# Side-chain replacements in a minibinder for acylneuraminate cytidylyltransferase

The target was acylneuraminate cytidylyltransferase.

Target sequence: MSTVAIILARGGSKGIPRKNIIDFCGKPLLAWTIEQCINAKGIDSVWVSSDSEEILSIGESYGAKRIVRDSILANDVATSESGWLHAIDYIEAKIGKIELVIAPQVTSPVRNSSDIENGIEAFKKNQYDSLFSCSVAEDIYFWERKGGGELESINYDWRNRKRRQDHSPQYIENGSFYIFLPEILRKHNNRFGGKIGMVEMEFWKMFEIDSIESLKLCESIMKSFILVQ

Starting binder sequence: SEFIDLLQEAVYALLKRNYERTEEILEEAVEESDDELVEILKEKFERKYKKNGNLTLKEIVELVEIIAEIIKEDIKQ

In silico complex, binder last:
């Protein structure tokens, strides 16, 4: 039984063309996620699922194994869960039963392999069935506009505003990575199920690339914190 | 190094839009470094903050890019 990383990286993208392989700090964006998984203790193999031969070839050059994904499972309406389910079936047919799936997001590259290791450790120690990475939501206040145009606060009582230290902790699901048992995904068609846990990451690791501005931001954060060493 | 730690705190403060803290850190950074780029960073920040009381995402990215360059140069030395 093995622990596997499954990296979903379709060829098509909205916004930034060929986003998964655009240059990021001198390497293809995808390469960072692959290397972070390869260097994380507790991951036995790293797999890239794509409909793009270019992406699969680049993934292999950085040490990942390929999974060819049917284009219908990689279109604009396909869910991540469908991609993971396909990958799980493919991997188990090749190497036997999967114990644990690590599912990092390529477009959230600001992380260390130790963040993934911390997630795996927390998952096993606390006997979670699924887990998300998060950041603490310090001084972040959400409001929504209701159907009648009225504004309501979501995550605090605007009538009784508390000081920062008096708030209950709140967390941002930052999308950096997920961990789950294959059975959770198969049973629920959902990355979450059973005993759900989380692992905390620094605030500056929460940003996702979806524009030229966020690409530059993430590169600058990488250079300021991760690549300093 | 304490100087790199200080600059990383400035990045954190900018990302949280904590401009009062950012100003404090940049004042300290100018005192701790002879690097002209640190002075340029402080002046760019103050110009935007004093004028508008806020920074756009693009402006924050520009400042973080300068900080990253200062960190890069400090490591080389």
């Amino acid at each position: 039984m093995s622990t596997v990383a499954i990296i979903l990286a379709r060829g098509g993208s909205k916004g930034i063309p060929r986003k998964n392989i655009i240059d990021f700090c001198g390497k293809p964006l995808l390469a960072w996620t692959i290397e972070q998984c390869i260097n994380a203790k507790g991951i036995d193999s790293v797999w890239v699922s794509s409909d793009s031969e270019e992406i699969l070839s680049i993934g292999e050059s950085y040490g990942a194994k390929r999974i060819v994904r049917d284009s219908i499972l990689a279109n604009d309406v396909a869910t991540s869960e469908s991609g993971w389910l396909h990958a799980i079936d493919y991997i188990e047919a090749k190497i036997g039963k999967i114990e644990l799936v690590i599912a990092p997001q390529v477009t959230s590259p600001v992380r260390n392999s130790s963040d993934i290791e911390n997630g795996i450790e927390a998952f096993k120690k606390n006997q979670y069935d699924s887990l998300f990475s998060c950041s603490v939501a310090e001084d972040i206040y959400f409001w929504e506009r209701k159907g009648g145009g009225e504004l309501e606060s979501i995550n605090y009582d605007w009538r009784n505003r508390k000081r920062r230290q008096d708030h209950s902790p709140q967390y941002i699901e930052n999308g950096s990575f997920y961990i789950f048992l294959p059975e959770i995904l198969r049973k629920h068609n959902n990355r979450f199920g059973g005993k759900i846990g989380m692992v905390e990451m620094e605030f500056w690791k929460m940003f996702e690339i979806d524009s030229i501005e966020s690409l530059k931001l993430c590169e600058s954060i990488m250079k300021s914190f991760i690549l300093v060493q | 190094s304490e100087f790199i730690d200080l600059l990383q705190e400035a990045v954190y403060a900018l990302l949280k839009r904590n401009y009062e803290r950012t100003e404090e850190i940049l004042e300290e950074a100018v005192e701790e470094s002879d690097d002209e780029l640190v002075e340029i960073l402080k002046e760019k920040f103050e110009r935007k903050y004093k004028k508008n009381g806020n920074l756009t995402l693009k402006e924050i990215v520009e400042l973080v890019e300068i900080i990253a360059e200062i960190i890069k140069e400090d490591i080389k030395q």

Every structure and every effect on binding described here was computed, not measured.

## The contact faces of helices 1 and 4

The first design made the binder replacements L15->R + V61->I + A68->G + I75->L. On helix 1, L15 had nestled among the target's F203, W204, F207, L217 and I221. On helix 4, V61 lay against target K216 and L217, A68 grazed target S220, K223 and S224, and I75 met target V228. Predicted binding was greatly reduced, and the starting sequence remained the working design. The variant could not be placed reliably on the target. Burying a charged arginine in a hydrophobic patch is a plausible cause, although the other replacements may have contributed.

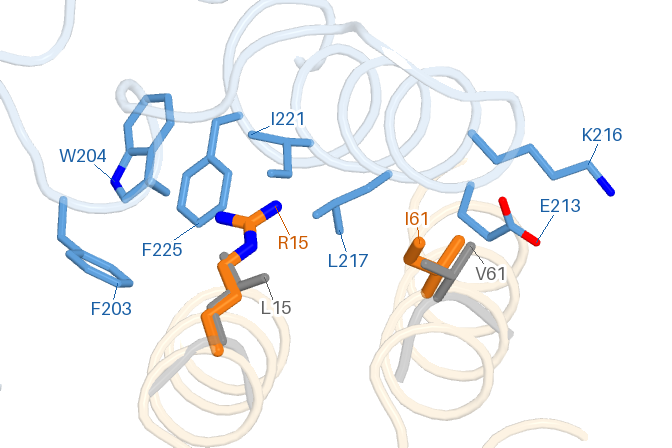
L15->R and V61->I laid onto the earlier pose near target F203, W204, K216 and L217, with old side chains gray, new ones orange and target residues blue. Dashes in these pictures mark polar contacts in a single prediction; the text goes by what most predictions agree on, which may be fewer bonds.

Next came L15->M alone, at the same cluster of aromatic and aliphatic target residues. Computed binding went down, and no dependable pose emerged. Methionine is also hydrophobic, so greasiness alone was apparently not enough. Its flexible, unbranched chain may have suited the patch less well than the compact fork of leucine.

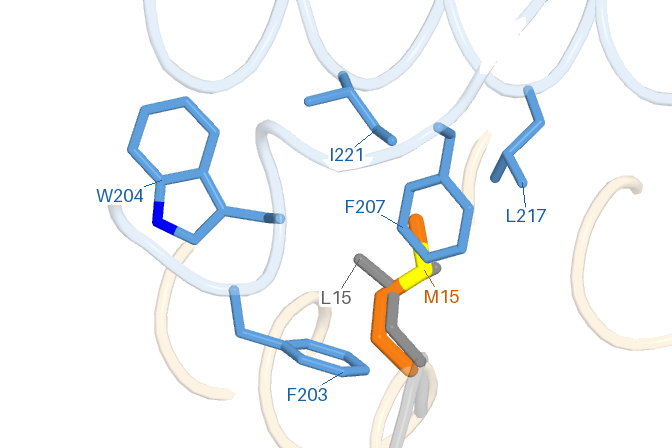
L15->M beside target F203, W204, F207, L217 and I221.

The design L57->P + V61->T + V64->P + A68->L changed only helix 4. L57 had brushed target E213, V61 had covered target K216 and L217, and V64 had rested on target S220, which A68 just reached. The combination was predicted to be strongly deleterious, and its binding mode was uncertain. Proline lacks the backbone NH that a helix uses for hydrogen bonding, so the prolines, particularly at mid-helix position 64, probably distorted this face.

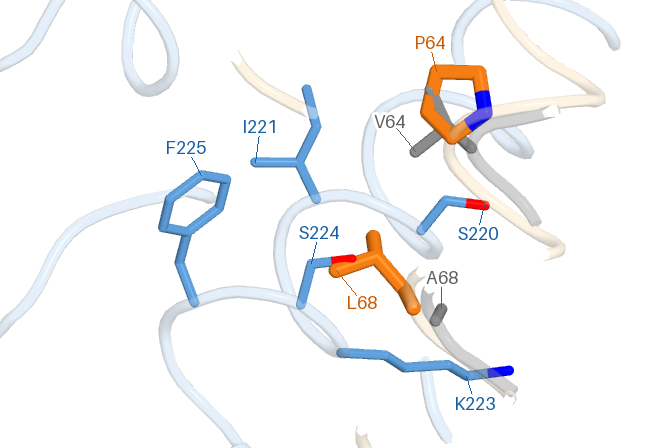
A68->L and V64->P laid onto the earlier pose, with target S220, I221, K223 and S224.

In I4->G + V11->I + K16->R + V61->A, most changes fell on helix 1. I4 had skimmed target V228, and V11 had leaned on target F225. K16 had lain against target F203 while hydrogen bonding to the backbone of target E138, and V61 had met target K216 and L217. Computed binding dropped steeply, leaving no trustworthy contacts to inspect. Glycine may have loosened helix 1, and alanine offers less packing surface than valine, but neither effect was isolated.

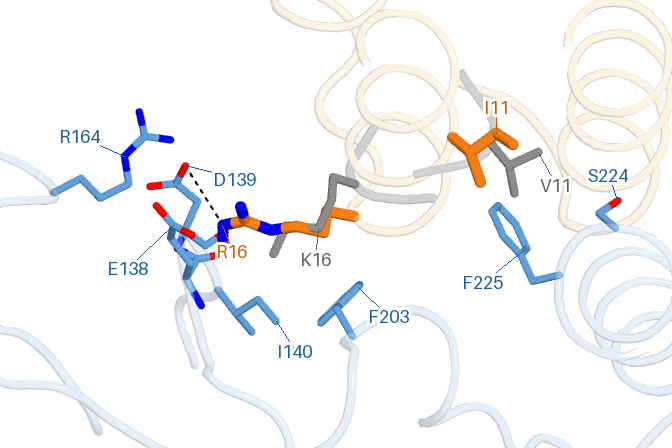
K16->R and V11->I near target E138, F203, S224 and F225.

Helix 4 then received V61->L + E65->A + A68->T + I75->T. V61 and I75 had made firm contact, with target K216 and L217 and with target V228 respectively, whereas E65 and A68 sat loosely around target S220. These replacements were expected to reduce affinity substantially. With no clear pose, one can only suggest that altered packing at 61 and a more polar residue at 75 played a part.

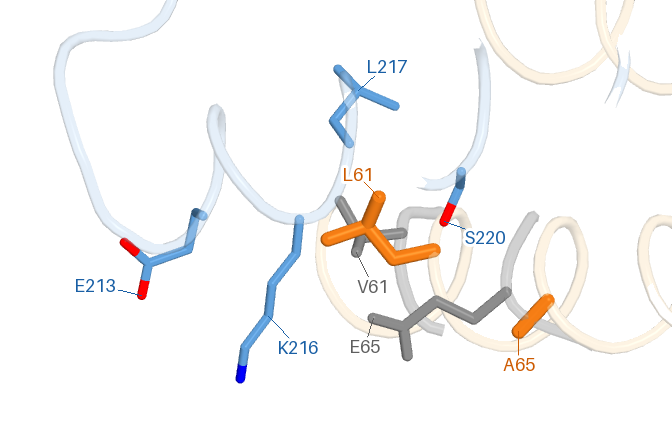
V61->L and E65->A facing target E213, K216, L217 and S220.

The following design was L15->F + A68->T + I71->L + I75->L. Besides the leucine in the hydrophobic patch and the alanine near target S220, it changed I71, which touched target S224 and V228, and I75, which shared V228. Predicted binding fell a long way, and the complex was poorly defined. Most of these swaps preserve hydrophobic character while changing shape, which suggests that shape mattered somewhere in the set.

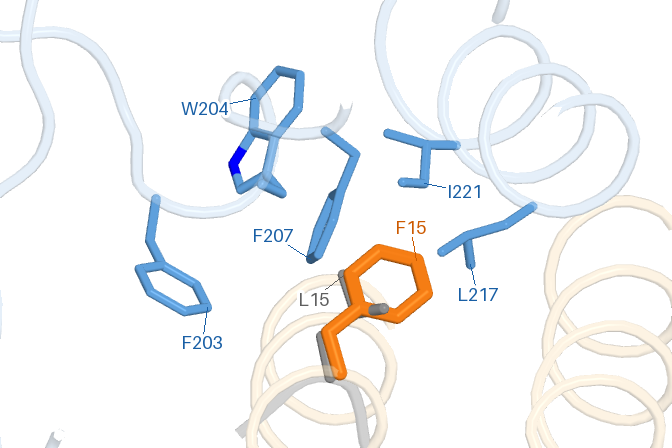
L15->F among target F203, W204, F207, L217 and I221.

With Q8->V + L15->I + E65->A + A68->V, the changes reached Q8, which had hydrogen bonded to the backbone of target S224 and lain against target F225. L15 had occupied the hydrophobic patch, and E65 and A68 had made glancing contacts around target S220. The design was predicted to diminish binding severely, and its placement was unreliable. A valine side chain cannot make glutamine's hydrogen bond, and isoleucine branches closer to the backbone than leucine. Either could have been costly.

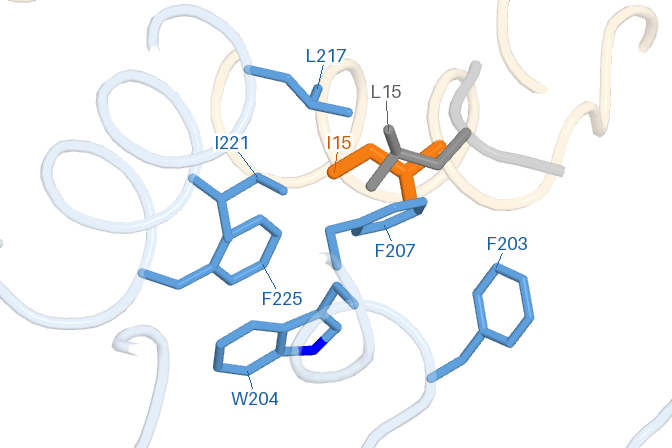
L15->I with target F203, W204, F207, L217, I221 and F225.

Another design combined Y12->R + L15->S + K16->R + I75->T. Y12, L15 and K16 had all contacted target F203, with L15 reaching into the rest of the patch, and I75 had met target V228. Computed binding went down sharply, without a credible docked arrangement. Exchanging tyrosine and leucine for charged and polar groups probably removed much of the nonpolar surface that covered F203 and its neighbours.

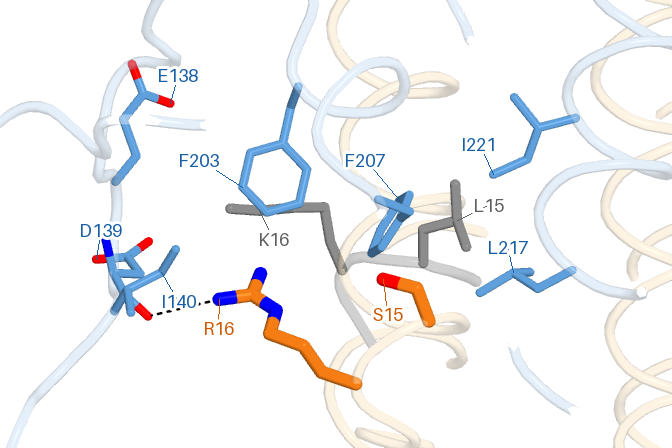
L15->S and K16->R near target E138, F203, F207, L217 and I221.

Then came Y12->F + L57->F + V61->L + A68->G. Y12 had rested on target F203 and V61 on target K216 and L217, while L57 just reached target E213 and A68 skirted target S220, K223 and S224. Affinity was expected to be much reduced, so the starting sequence was still the working design. No reliable contacts were available to explain the result, though glycine within a helix is generally destabilizing.

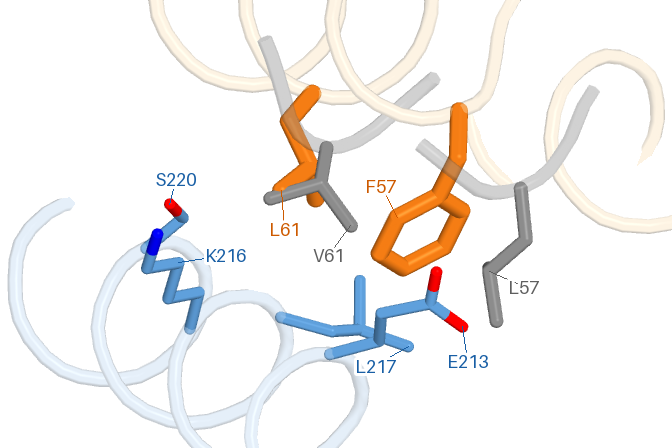
V61->L and L57->F opposite target E213, K216, L217 and S220.

## The two ends of helix 4

The single replacement L57->Y changed a leucine that had made only marginal contact with target E213. It was predicted to boost binding greatly, and this became the working design. The tyrosine settled against both E213 and L217 of the target, and binder V64 also gained contact with L217. The longer aromatic side chain probably spanned a gap that leucine had left open. Phenylalanine had been tried here only alongside other replacements, so the separate roles of the ring and the hydroxyl remained unknown.

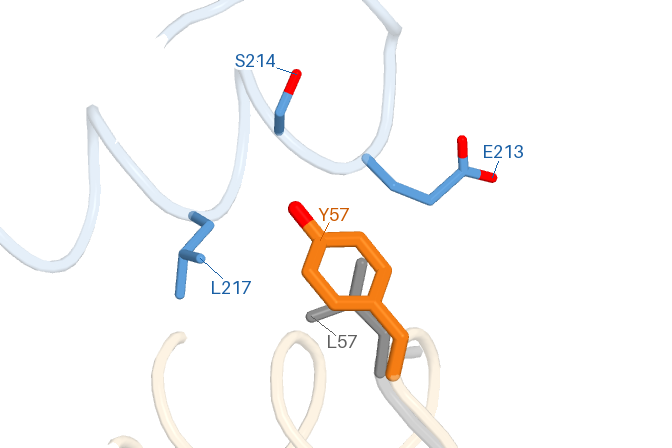
L57->Y beside target E213, S214 and L217.

At the far end of the helix, I75->D replaced the isoleucine lying against target V228. Predicted binding was reduced relative to the working design, which now carried Y57. The aspartate hardly reached V228, and a short, charged side chain is presumably a poor partner for the methyl groups of a valine.

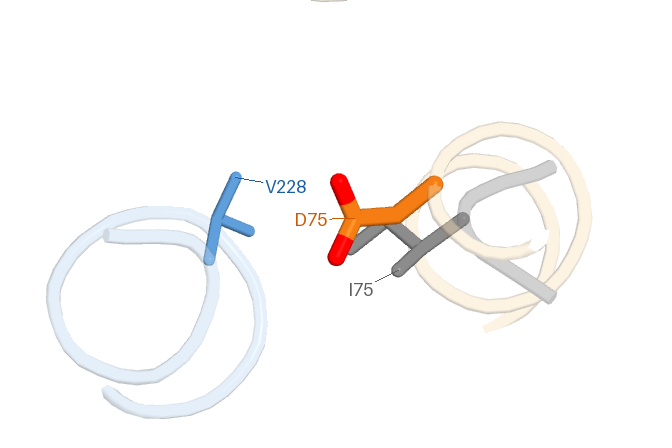
I75->D next to target V228.

I75->T altered the same contact with target V228, this time with an uncharged residue. It too was predicted to be deleterious, and I75 stayed. Threonine only skimmed target V228 and Q229. It keeps isoleucine's beta branching but is smaller and more polar, so both results at this position pointed to a need for nonpolar reach.

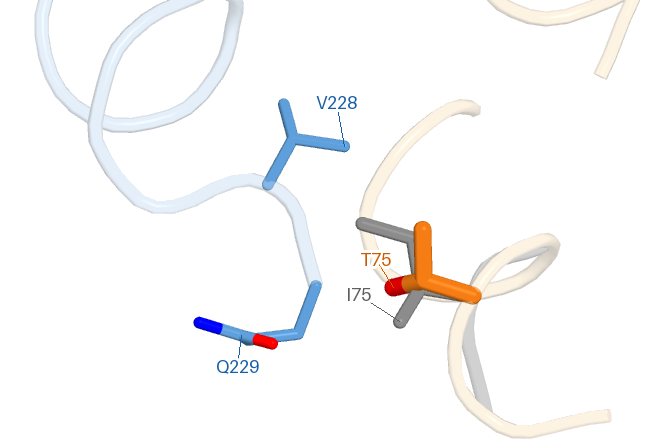
I75->T with target V228 and Q229.

The design F3->L + E24->R + L26->I + K72->Q changed position 3 on helix 1, positions 24 and 26 on helix 2, and position 72 on helix 4. None of the old residues had been in consistent contact with the target. Computed binding went up, and all four replacements joined Y57 in the working design. Q72 lay along target K223 and hydrogen bonded to the backbone of target K223 and L227, while the other three still made no lasting contact. A neutral amide suits exposed backbone groups and avoids setting one lysine beside another. That made Q72 the likeliest contributor, but it was never tested alone, and the others could have acted through the binder's fold.

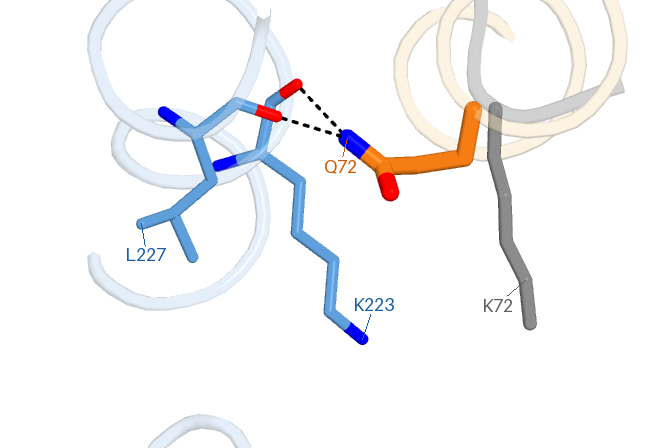
K72->Q alongside target K223 and L227.

## The middle of helix 4

V61->R put a long, positively charged side chain where valine had sat against target K216 and L217. The replacement was expected to reduce affinity and was not kept. Arginine retained those contacts and added a salt bridge to target E213, but it also brought its charge close to K216, and binder E65 lost its contact with that lysine. The repulsion and the disturbed neighbour seem to have outweighed the new ion pair.

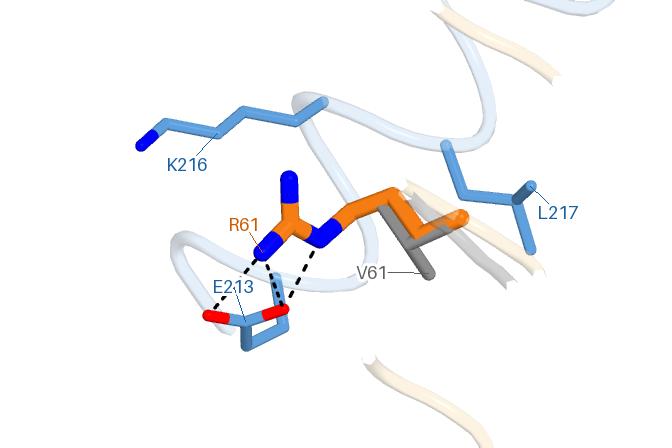
V61->R among target E213, K216 and L217.

One turn along, E65->D shortened the acidic residue that rested on target K216 in the working design. Predicted binding was essentially unchanged, and E65 was retained. Aspartate kept the contact, formed a salt bridge with K216 and hydrogen bonded to target S220. Binder K58 also came against target E213 in a salt bridge. The added contacts did not account for the flat result, although exposed polar pairs often gain little over their interactions with water.

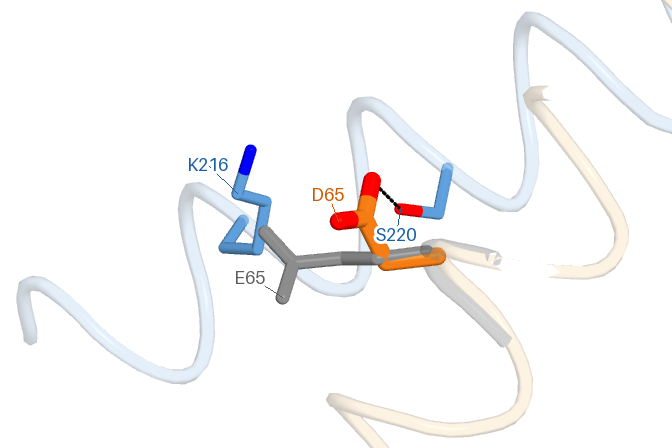
E65->D facing target K216 and S220.

## Helix 1 and the aromatic patch

Q8->N removed a methylene from the glutamine that hydrogen bonded to the backbone of target S224 and touched target F225. Computed binding went down heavily, so Q8 remained. Asparagine still met F225, but the hydrogen bond was gone. The amide chemistry was the same, which suggests that the shorter chain simply could not reach a backbone partner with little freedom to move toward it.

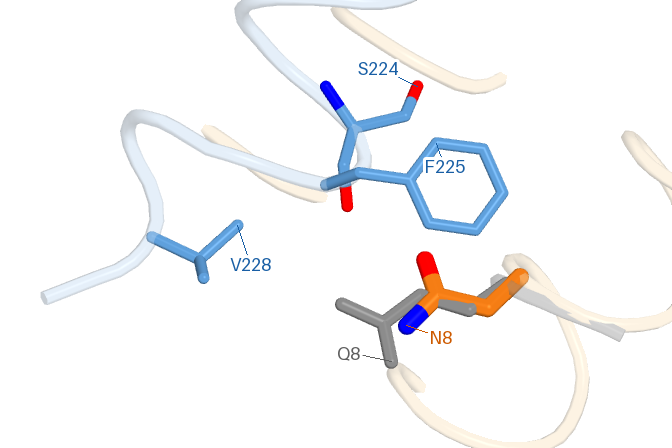
Q8->N near target S224, F225 and V228.

L15->A trimmed the leucine that, in the working design, contacted target W204, F207, L217 and I221. This was predicted to diminish binding. Alanine touched only target F203 and gave up the leucine's partners, probably leaving the hydrophobic patch underfilled.

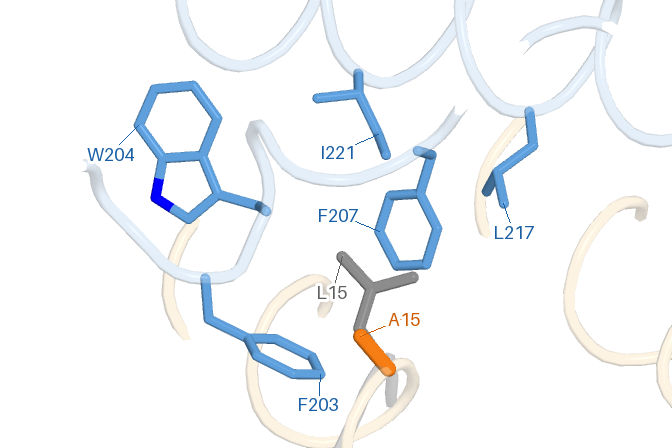
L15->A with target F203, W204, F207, L217 and I221.

L15->F, now on its own, enlarged the same leucine amid target W204, F207, L217 and I221. Predicted binding was greatly reduced, and L15 was kept. The ring contacted target F203, F207, L217 and I221 but not W204, and binder V64 lost its hold on target L217. The extra bulk may have shifted the binder enough to disturb helix 4, which would explain why it cost more than alanine did.

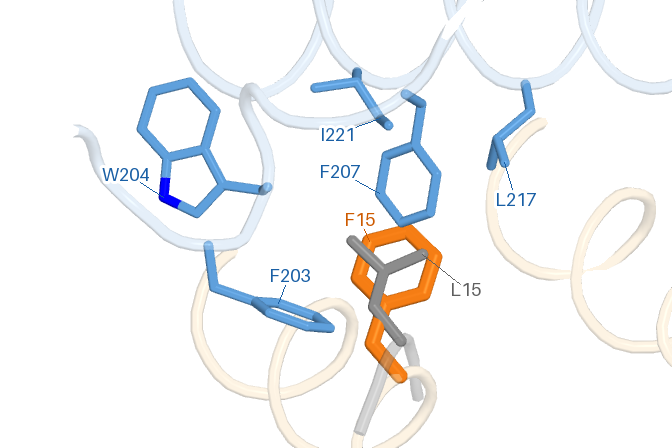
The single replacement L15->F beside target F203, W204, F207, L217 and I221.

## The interface as a whole

The best design overall carried F3->L + E24->R + L26->I + L57->Y + K72->Q. Its predicted binding was greatly improved over the start, and its interface was modelled with confidence.

Final binder sequence: SELIDLLQEAVYALLKRNYERTERIIEEAVEESDDELVEILKEKFERKYKKNGNLTYKEIVELVEIIAEIIQEDIKQ

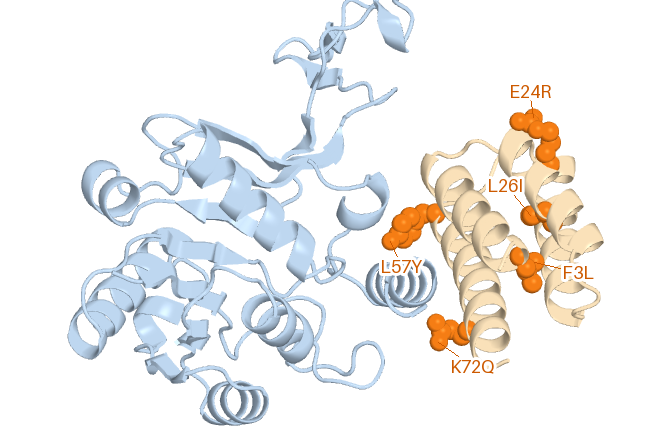
The whole final complex, with the target pale blue, the binder pale orange and the side chains that differ from the start as orange spheres.

On helix 1, the predictions favored side chains of closely matched size. Leucine at 15 suited the target patch of W204, F207, L217 and I221 better than methionine, alanine or phenylalanine, and glutamine at 8 had the length to hydrogen bond to the backbone of target S224. Around them, binder V11 covered target F225, and binder Y12 and K16 covered target F203, though these positions were never varied alone.

On helix 4, the predictions favored tyrosine at 57 against target E213 and L217, with the small hydrophobic V61 and V64 also gathered around L217. Position 65 accepted either acidic residue beside target K216. Further along, binder A68 and I71 met target S220 and S224. Glutamine at 72, favored as part of a group, bonded to the backbone of target K223 and L227, and isoleucine at 75 supplied nonpolar surface for target V228.

The predictions argued against resizing position 15, shortening position 8, placing a positive charge at 61 beside target K216, or putting a small polar residue at 75. Designs with proline or glycine introduced into the contact helices also fared poorly, although always in company with other replacements. Extra salt bridges did not by themselves improve computed binding, which responded best to well-fitted nonpolar packing and to amides able to reach the target's backbone.